# Nanobody variants against a putative Bacillaceae nucleotidyltransferase

Target, a putative nucleotidyltransferase (possibly one domain of it): MSEDTVIQQIISLLESCQGVNEAYLFGSRSNGTAGEHSDYDIAIKTNGISDKEFNLLAVQVQEDINTLHKIDFIHLNTLNNPVLLGNIINKGTLLYKKFA

Starting nanobody: DVQLVESGGGLVQAGGSLRLSCAASGFSFDDLATYWGRQAPGKGREWVSGINWGSGGIAYASSVKGRFTISRDNAKNTLYLQMNNLKPEDTALYYCARIEYGETLYDYWGQGTQVTVSS

Structure prediction before any mutation:
């Protein structure tokens, strides 16, 4: 399965999730240094979703996507790392955004 | 001063094509996440396609994937959206935007260019 297909599956699933406001691809697949077997690093901003609910969503998305690659999810709302947050937002690839 | 100026909109029949441009000034696109959005009459804003300027990482909303192509020209500091197989539901004001990080996340976007697709 191509990288583009994995990413589009992620986008399609997130578009159907309530409470998902933004999603970013970051890390090696966003900055062009990824190998064929690299993980997918996905950061998600939510509204009205607890960390527990986010973890359940992350497991469900990983299970629903037809890929052998690991998808690493970060809940942006609870991320306490300003440098990483800046890198995700400014250097990542926006995959999905919901407007109010 | 930061400016985003969209152009290339117009009236086109269904099945047709248009190419939108977004010229940026007052900042370097470098590694910034930028995107095209649209707002149809009487509807909320919708994200259409995004690109990381530096890496070239690209994503599309499911509603436009396979029909629209985002691209960039770093030398001209310009973002493009090639729109093919246009449908009446693609009728909207199209704008380019960048995400700005500060105390809160917010978008900076241009005035937009109108696309009208007749049946």
């Amino acid at each position: 399965m191509s990288e583009d297909t994995v990413i589009q599956q992620i986008i399609s699933l997130l578009e159907s999730c309530q409470g998902v406001n933004e999603a970013y691809l970051f890390g090696s697949r966003s900055n062009g240094t990824a190998g064929e077997h690299s993980d997918y690093d996905i950061a998600i901003k939510t509204n009205g979703i607890s960390d527990k609910e986010f973890n359940l969503l992350a497991v469900q998305v990983q299970e629903d996507i037809n890929t052998l690659h690991k998808i690493d999810f970060i809940h942006l709302n609870t991320l306490n790392n300003p440098v990483l947050l800046g890198n995700i937002i400014n250097k990542g690839t926006l995959l999905y955004k919901k407007f109010a | 001063d930061v400016q985003l100026v969209e152009s290339g909109g117009g009236l086109v029949q269904a099945g047709g094509s248009l190419r939108l441009s977004c010229a940026a000034s007052g900042f370097s696109f470098d590694d910034l996440a930028t995107y095209w959005g649209r707002q149809a009459p009487g509807k909320g804003r919708e994200w259409v396609s995004g690109i990381n300027w530096g890496s070239g990482g690209i994503a599309y909303a499911s509603s436009v994937k396979g029909r629209f192509t985002i691209s960039r020209d770093n030398a001209k500091n310009t973002l493009y959206l090639q729109m093919n197989n246009l449908k009446p539901e693609d009728t909207a004001l199209y704008y380019c935007a960048r995400i700005e990080y500060g105390e809160t996340l917010y978008d900076y976007w241009g005035q937009g260019t109108q696309v009208t697709v007749s049946s």

The site centres on the target's Leu85 to Phe99, where a helix turns into a strand, and extends to Tyr24, Leu25 and helices near the N-terminus. The nanobody meets it with all three CDR loops and part of its framework.

All structures and binding changes here are computational predictions, not experimental observations. Numbering is sequential along each chain and follows no antibody scheme. Changed residues belong to the binder, and the residues they touch to the target. Each round starts from the running best and is compared with it.

## Round 1: Ala33Asn/Asn52Trp

Ala33 in CDR1 grazes Ile89, Asn90 and Gly92, while Asn52 in CDR2 hydrogen-bonds to the backbone of Lys91 and Gly92. The variant is far less likely to bind, by the model. No reliable pose emerges. Tryptophan may be too bulky here, though the two changes are not separated.

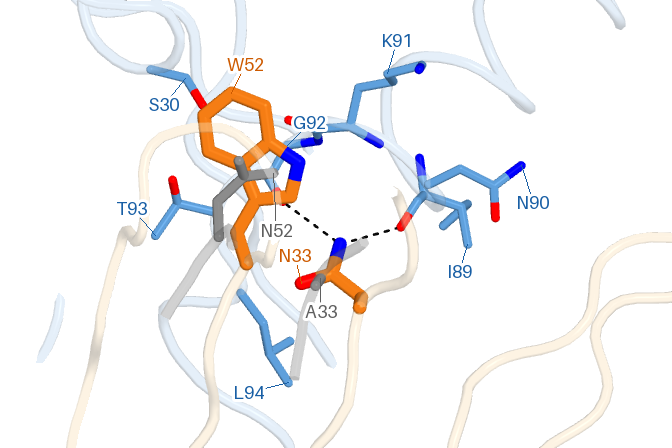
Asn52Trp and Ala33Asn, with old side chains gray and new ones orange, beside target Ser30 and Ile89 to Leu94 in blue. Throughout, dashed lines are the polar contacts of just the one model drawn; the description keeps to bonds found in a majority of the models.

## Round 2: Asp31Val/Asn52Phe/Tyr101Leu

Asp31 lightly touches Asn90 and Lys91, Asn52 bonds to the target backbone, and Tyr101 in CDR3 rests on Leu85, Gly86 and Ile89. This combination underperforms badly in silico and cannot be placed with confidence. A ring at position 52 is again a suspect.

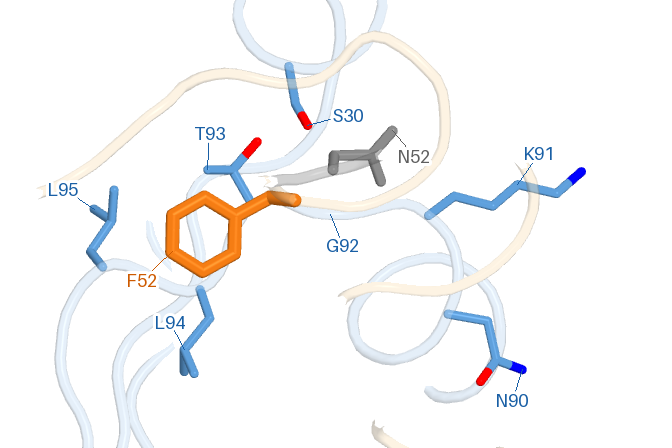
Asn52Phe, overlaid on the earlier pose, near target Lys91 and Gly92.

## Round 3: Tyr35Pro

Tyr35 in CDR1 lies against Leu94, Lys97 and Phe99. Proline gives a far poorer predicted binder, with no dependable pose. It probably removes important packing and may distort the binder's backbone.

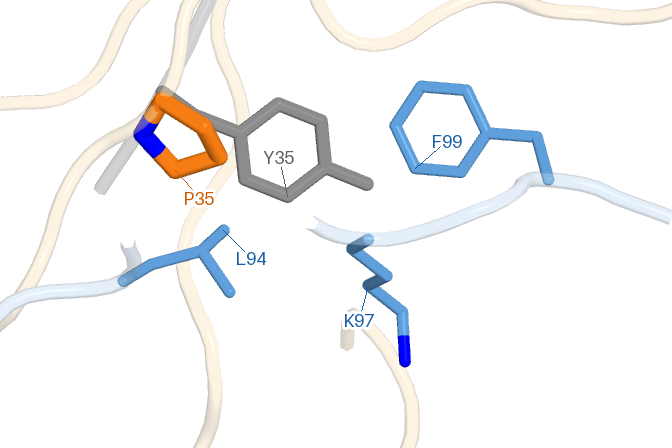
Tyr35Pro beside target Leu94, Lys97 and Phe99.

## Round 4: Gly57Ser

Gly57 in CDR2 only brushes Thr93. The serine variant outperforms in silico and becomes the running best. Ser57 lightly touches Leu25, Arg29, Ser30 and Thr93, perhaps starting to fill an open space. Binder Tyr60 gains a backbone hydrogen bond to Gln8, while binder Trp47 loses contact with Phe99.

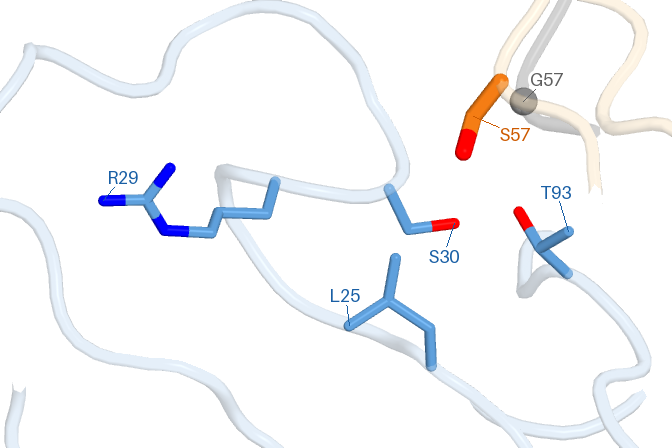
Gly57Ser among target Leu25, Arg29, Ser30 and Thr93.

## Round 5: Ser57Lys/Ile58Thr

Ser57 makes only glancing contacts, and Ile58 has no consistent partner. The result is expected to be a stronger binder, and both changes carry forward. Lys57 forms a salt bridge with Glu3 and leans on Thr93. Thr58 makes no lasting contact, so the longer reach at 57 is a plausible but unisolated cause.

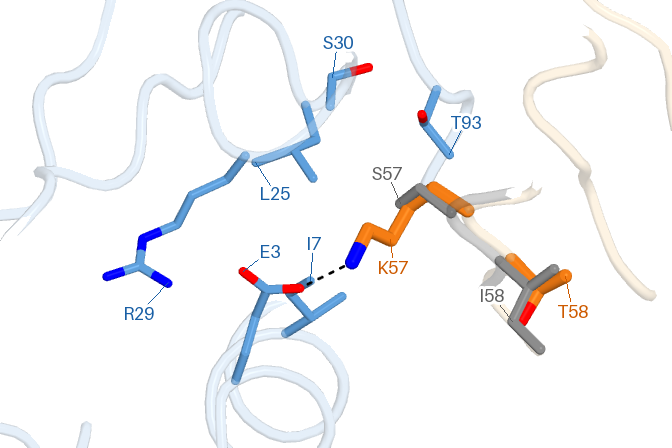
Ser57Lys and Ile58Thr with target Glu3 and Thr93.

## Round 6: Thr34Met/Lys57Gln/Tyr101Leu

Thr34 has no regular target contact, Lys57 pairs with Glu3, and Tyr101 covers Leu85, Gly86 and Ile89. Together the changes give a better predicted binder, the new running best.

Gln57 gives up the salt bridge but fits against Leu25, Ser30 and Thr93. Leu101 keeps Leu85, and Met34 finds no partner. In CDR1, Asp31 gains a salt bridge and a backbone hydrogen bond to Lys91, and Leu32 meets Asn90. Binder Tyr35 loses Lys97, and binder Asn52 loses some hydrogen bonding. Closer CDR1 contact may explain the gain, but no single change can take credit.

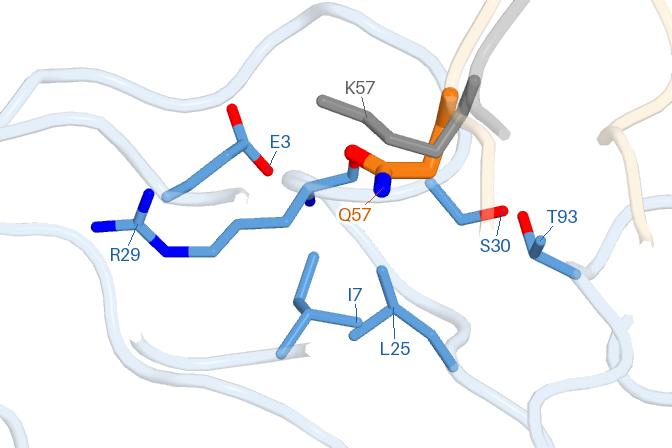
Lys57Gln with target Glu3, Leu25, Ser30 and Thr93.

## Round 7: Leu32Glu/Asn52Leu/Asp107Tyr

Leu32 touches Asn90, Asn52 now bonds to the Ser30 backbone, and Asp107 in CDR3 forms a salt bridge with Lys97. By the model, binding becomes far less likely, and no convincing pose remains. Losing both polar interactions could be responsible, as could the new charge at 32.

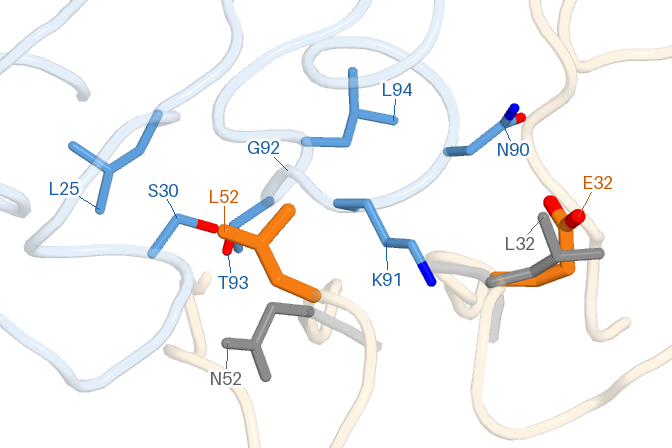
Asn52Leu and Leu32Glu, overlaid on the earlier pose, near target Ser30 and Asn90.

## Round 8: Asn52Tyr

Asn52, with its bond to the Ser30 backbone, now changes alone. The variant is expected to be a much weaker binder. Tyr52 presses against Asn31, Lys91, Gly92 and Thr93, but binder Asp31 and Leu32 lose their hold on Lys91 and Asn90. The ring seems to win its contacts by displacing CDR1.

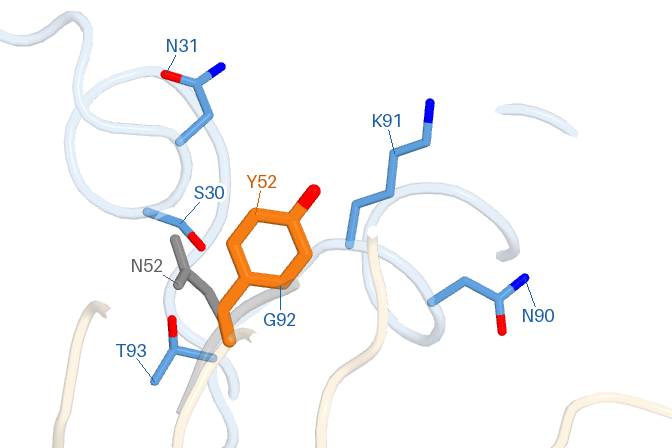
Asn52Tyr beside target Ser30, Asn31 and Asn90 to Thr93.

## Round 9: Trp53Tyr/Gln57Ser/Asp107Thr

Trp53 in CDR2 rests on Lys91, Gln57 touches Leu25, Ser30 and Thr93, and Asp107 pairs with Lys97. This set underperforms in silico. Tyr53 keeps Lys91, and Ser57 trades Leu25 for a hydrogen bond to Thr93. Thr107 scarcely reaches Lys97, making the lost salt bridge a likely contributor.

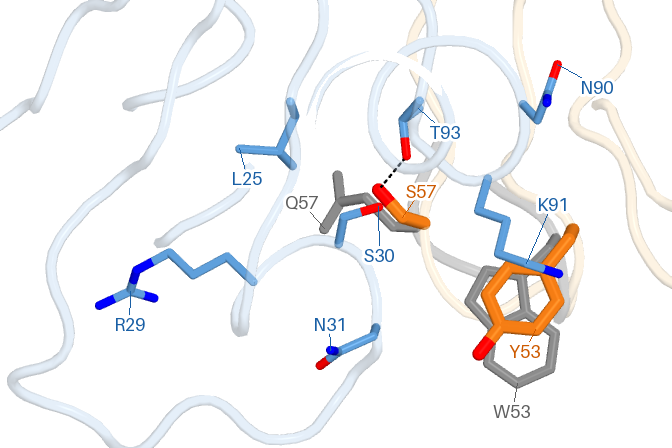
Gln57Ser and Trp53Tyr with target Ser30, Lys91 and Thr93.

## Round 10: Gln57Ser/Asp107Ile

Gln57 sits on the patch around Thr93, and Asp107 offsets the charge of Lys97. Replacing both yields a far poorer predicted binder whose placement is uncertain. Isoleucine may suit the neighbouring lysine even less than polar threonine does.

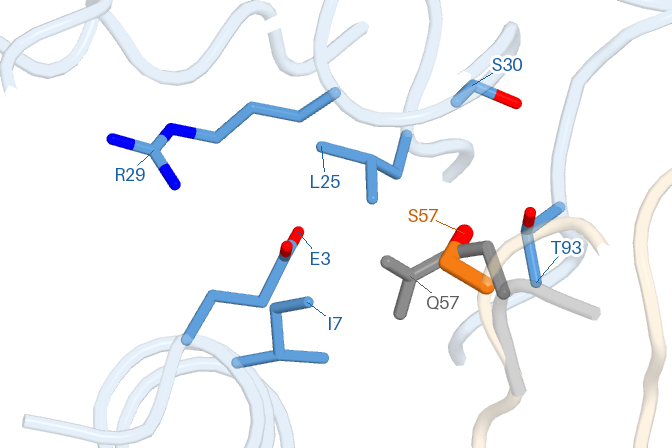
Gln57Ser, overlaid on the earlier pose, near target Leu25, Ser30 and Thr93.

## Round 11: Asn52Ser

The change again replaces the side chain that bonds to the Ser30 backbone. Predicted binding is about the same, and the running best stays. Ser52 makes the same bond, suggesting that a small polar residue is enough here.

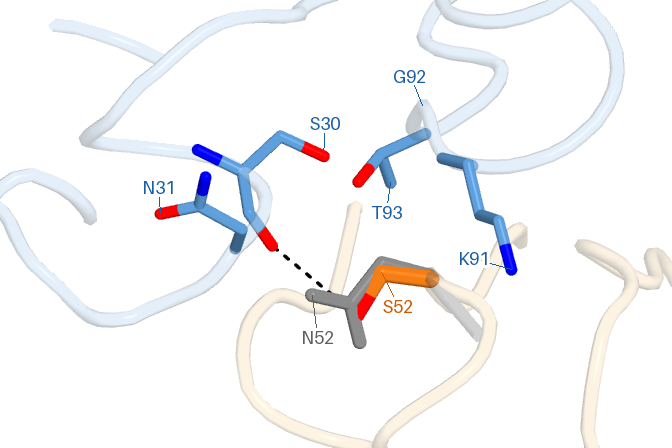
Asn52Ser beside target Ser30, Lys91 and Gly92.

## Round 12: Ala33Glu

Ala33 shares a backbone-to-backbone hydrogen bond with Asn90. With glutamate, the design is less likely to bind, by the model. Glu33 reaches Tyr24, Ile89, Gly92 and Thr93 and bonds to the Leu94 backbone, while binder Asn52 gains hydrogen bonds. However, binder Asp31 and Leu32 release Lys91 and Asn90, so the larger residue probably shifts CDR1.

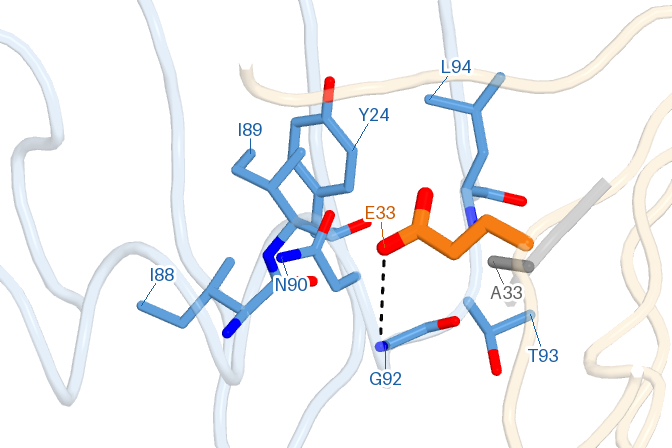
Ala33Glu among target Tyr24, Ile89, Asn90 and Leu94.

## Round 13: Tyr35Val

In the running best, Tyr35 contacts Leu94 and Phe99. Valine underperforms severely in silico, leaving no trustworthy pose. Although hydrophobic, it is probably too short to span this patch.

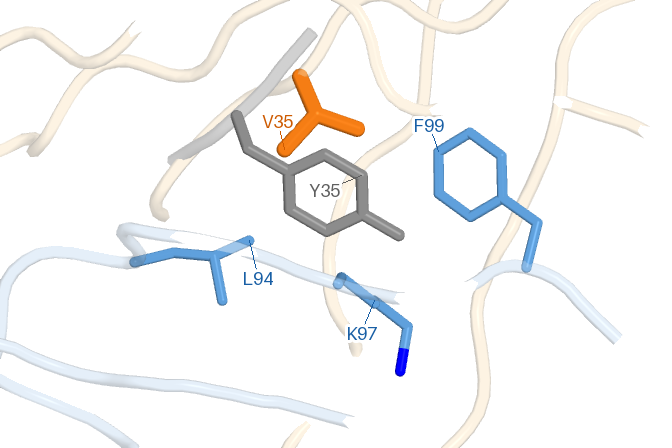
Tyr35Val near target Leu94, Lys97 and Phe99.

## Round 14: Tyr35Trp/Ile51Asn

Tyr35 lies on Leu94 and Phe99, while Ile51 skims Gly92 and Thr93. The model expects a much weaker binder. Trp35 keeps both partners and adds Lys97, and Asn51 has no stable contact. Binder Trp47 loses Ile11 and binder Ile99 loses Leu94, although binder Asn52 gains hydrogen bonds. The larger ring may crowd its neighbours, or Asn51 may unsettle the fold.

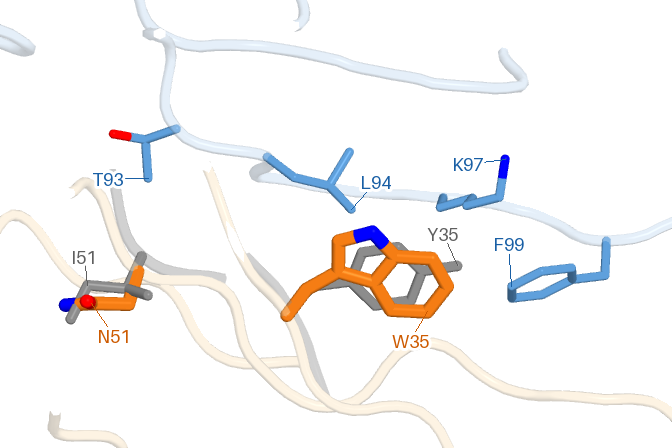
Tyr35Trp and Ile51Asn with target Thr93, Leu94, Lys97 and Phe99.

## Round 15: Gln57Ser/Glu103Gly

Gln57 meets Leu25, Ser30 and Thr93, whereas Glu103 in CDR3 has no persistent partner. The variant performs about equally in silico and is not kept. Ser57 retains Ser30 and hydrogen-bonds to Thr93, perhaps making up for the loss of Leu25. This points to the other changes as the cause of the losses in rounds 9 and 10.

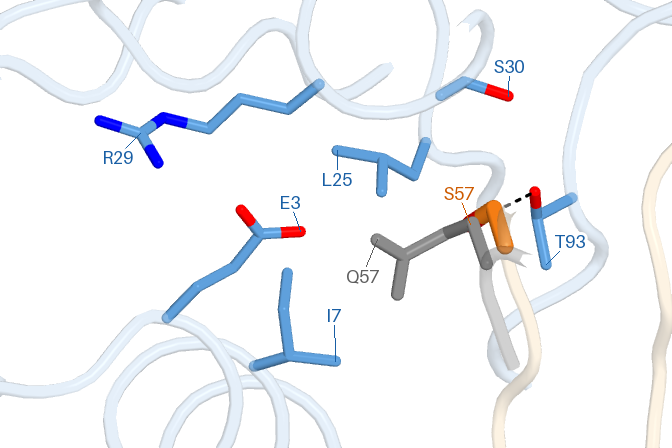
Gln57Ser beside target Leu25, Ser30 and Thr93.

## Round 16: Tyr35Leu

Leucine replaces the ring that sits against Leu94 and Phe99. It makes a far poorer predicted binder, without a well-defined pose. Even this longer aliphatic side chain apparently cannot stand in for tyrosine.

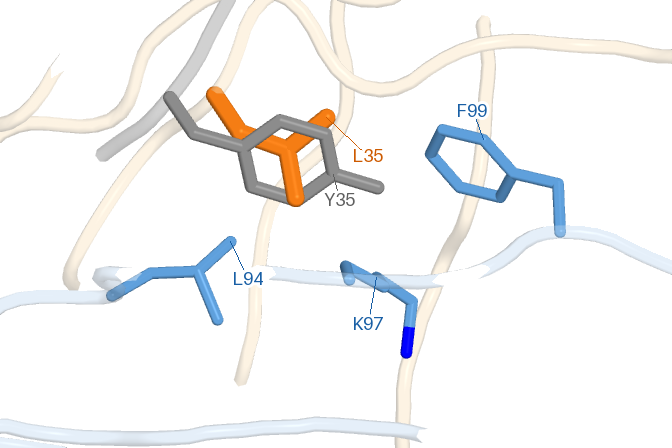
Tyr35Leu facing target Leu94, Lys97 and Phe99.

## Round 17: Asp31Val/Asp107Thr

Asp31 and Asp107 form salt bridges with Lys91 and Lys97, respectively. Without them, the design is expected to be a much weaker binder. Both replacements only graze those lysines, and binder Lys65 loses its salt bridge with Asp4. The drop exceeds that of round 9, which shares Asp107Thr, suggesting that Asp31 matters too.

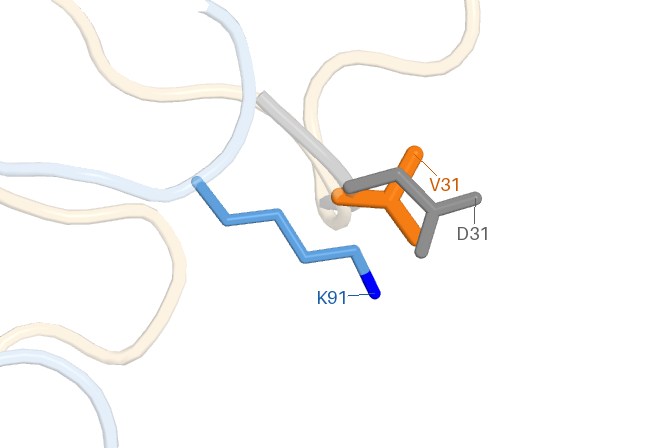
Asp31Val beside target Lys91.

## Round 18: Ala33Ser/Leu105Ile

Ala33 bonds through its backbone to Asn90, and Leu105 in CDR3 touches Ile89. By the model, the variant is about as likely to bind, so it is not adopted. Both contacts persist, and Ser33 adds hydrogen bonds to the Asn90 and Gly92 backbone. The contacts do not explain why these bring no gain.

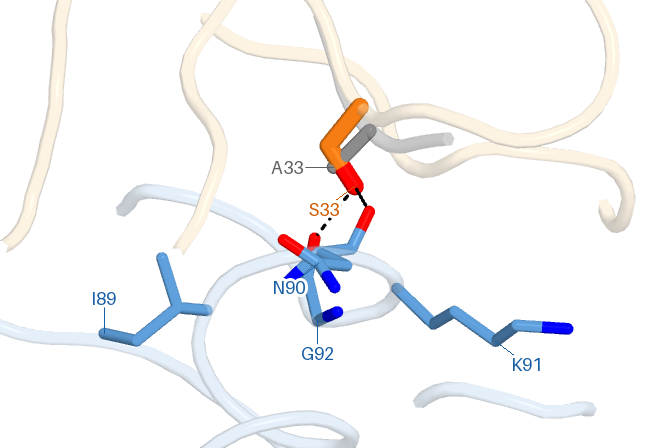
Ala33Ser beside target Ile89 to Gly92.

## The overall best design

The round 6 design, carrying Thr34Met/Gly57Gln/Ile58Thr/Tyr101Leu, is a far better predicted binder than the start, and its interface is modelled with confidence.

Final sequence: DVQLVESGGGLVQAGGSLRLSCAASGFSFDDLAMYWGRQAPGKGREWVSGINWGSGQTAYASSVKGRFTISRDNAKNTLYLQMNNLKPEDTALYYCARIELGETLYDYWGQGTQVTVSS

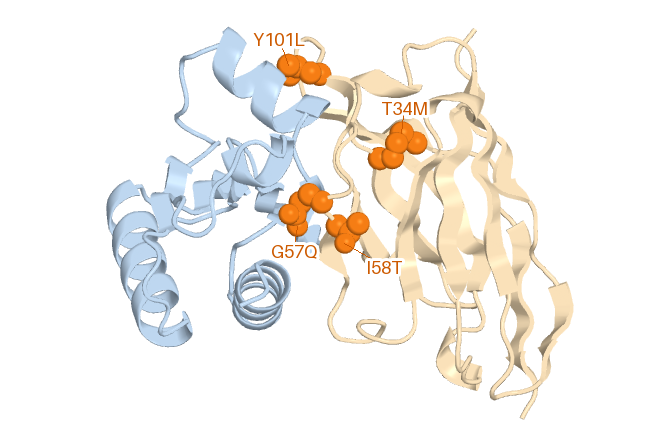
The final complex, with the target pale blue, the binder pale orange and side chains that differ from the start as orange spheres.

## What this target wants from a binder

The predictions favor tyrosine at binder position 35, against target Leu94 and Phe99, and a small hydrogen-bonding residue, asparagine or serine, at 52. They also favor aspartates at 31 and 107, facing target Lys91 and Lys97, although neither is tested alone. Position 33 suits alanine or serine. At 57, serine beats glycine, and glutamine appears comparable to serine.

Around these, binder Trp47, Ile99, Leu101 and Leu105 cover a hydrophobic surface that includes target Leu85, Ile89, Leu94 and Leu95, though their individual contributions are not isolated.

The model disfavors bulky or hydrophobic residues at 52, proline or aliphatic residues at 35, glutamate at 33, the Tyr35Trp/Ile51Asn pair, and combinations that remove the aspartates' salt bridges. Extra contacts do not appear to pay when they cost CDR1 its hold on target Asn90 and Lys91.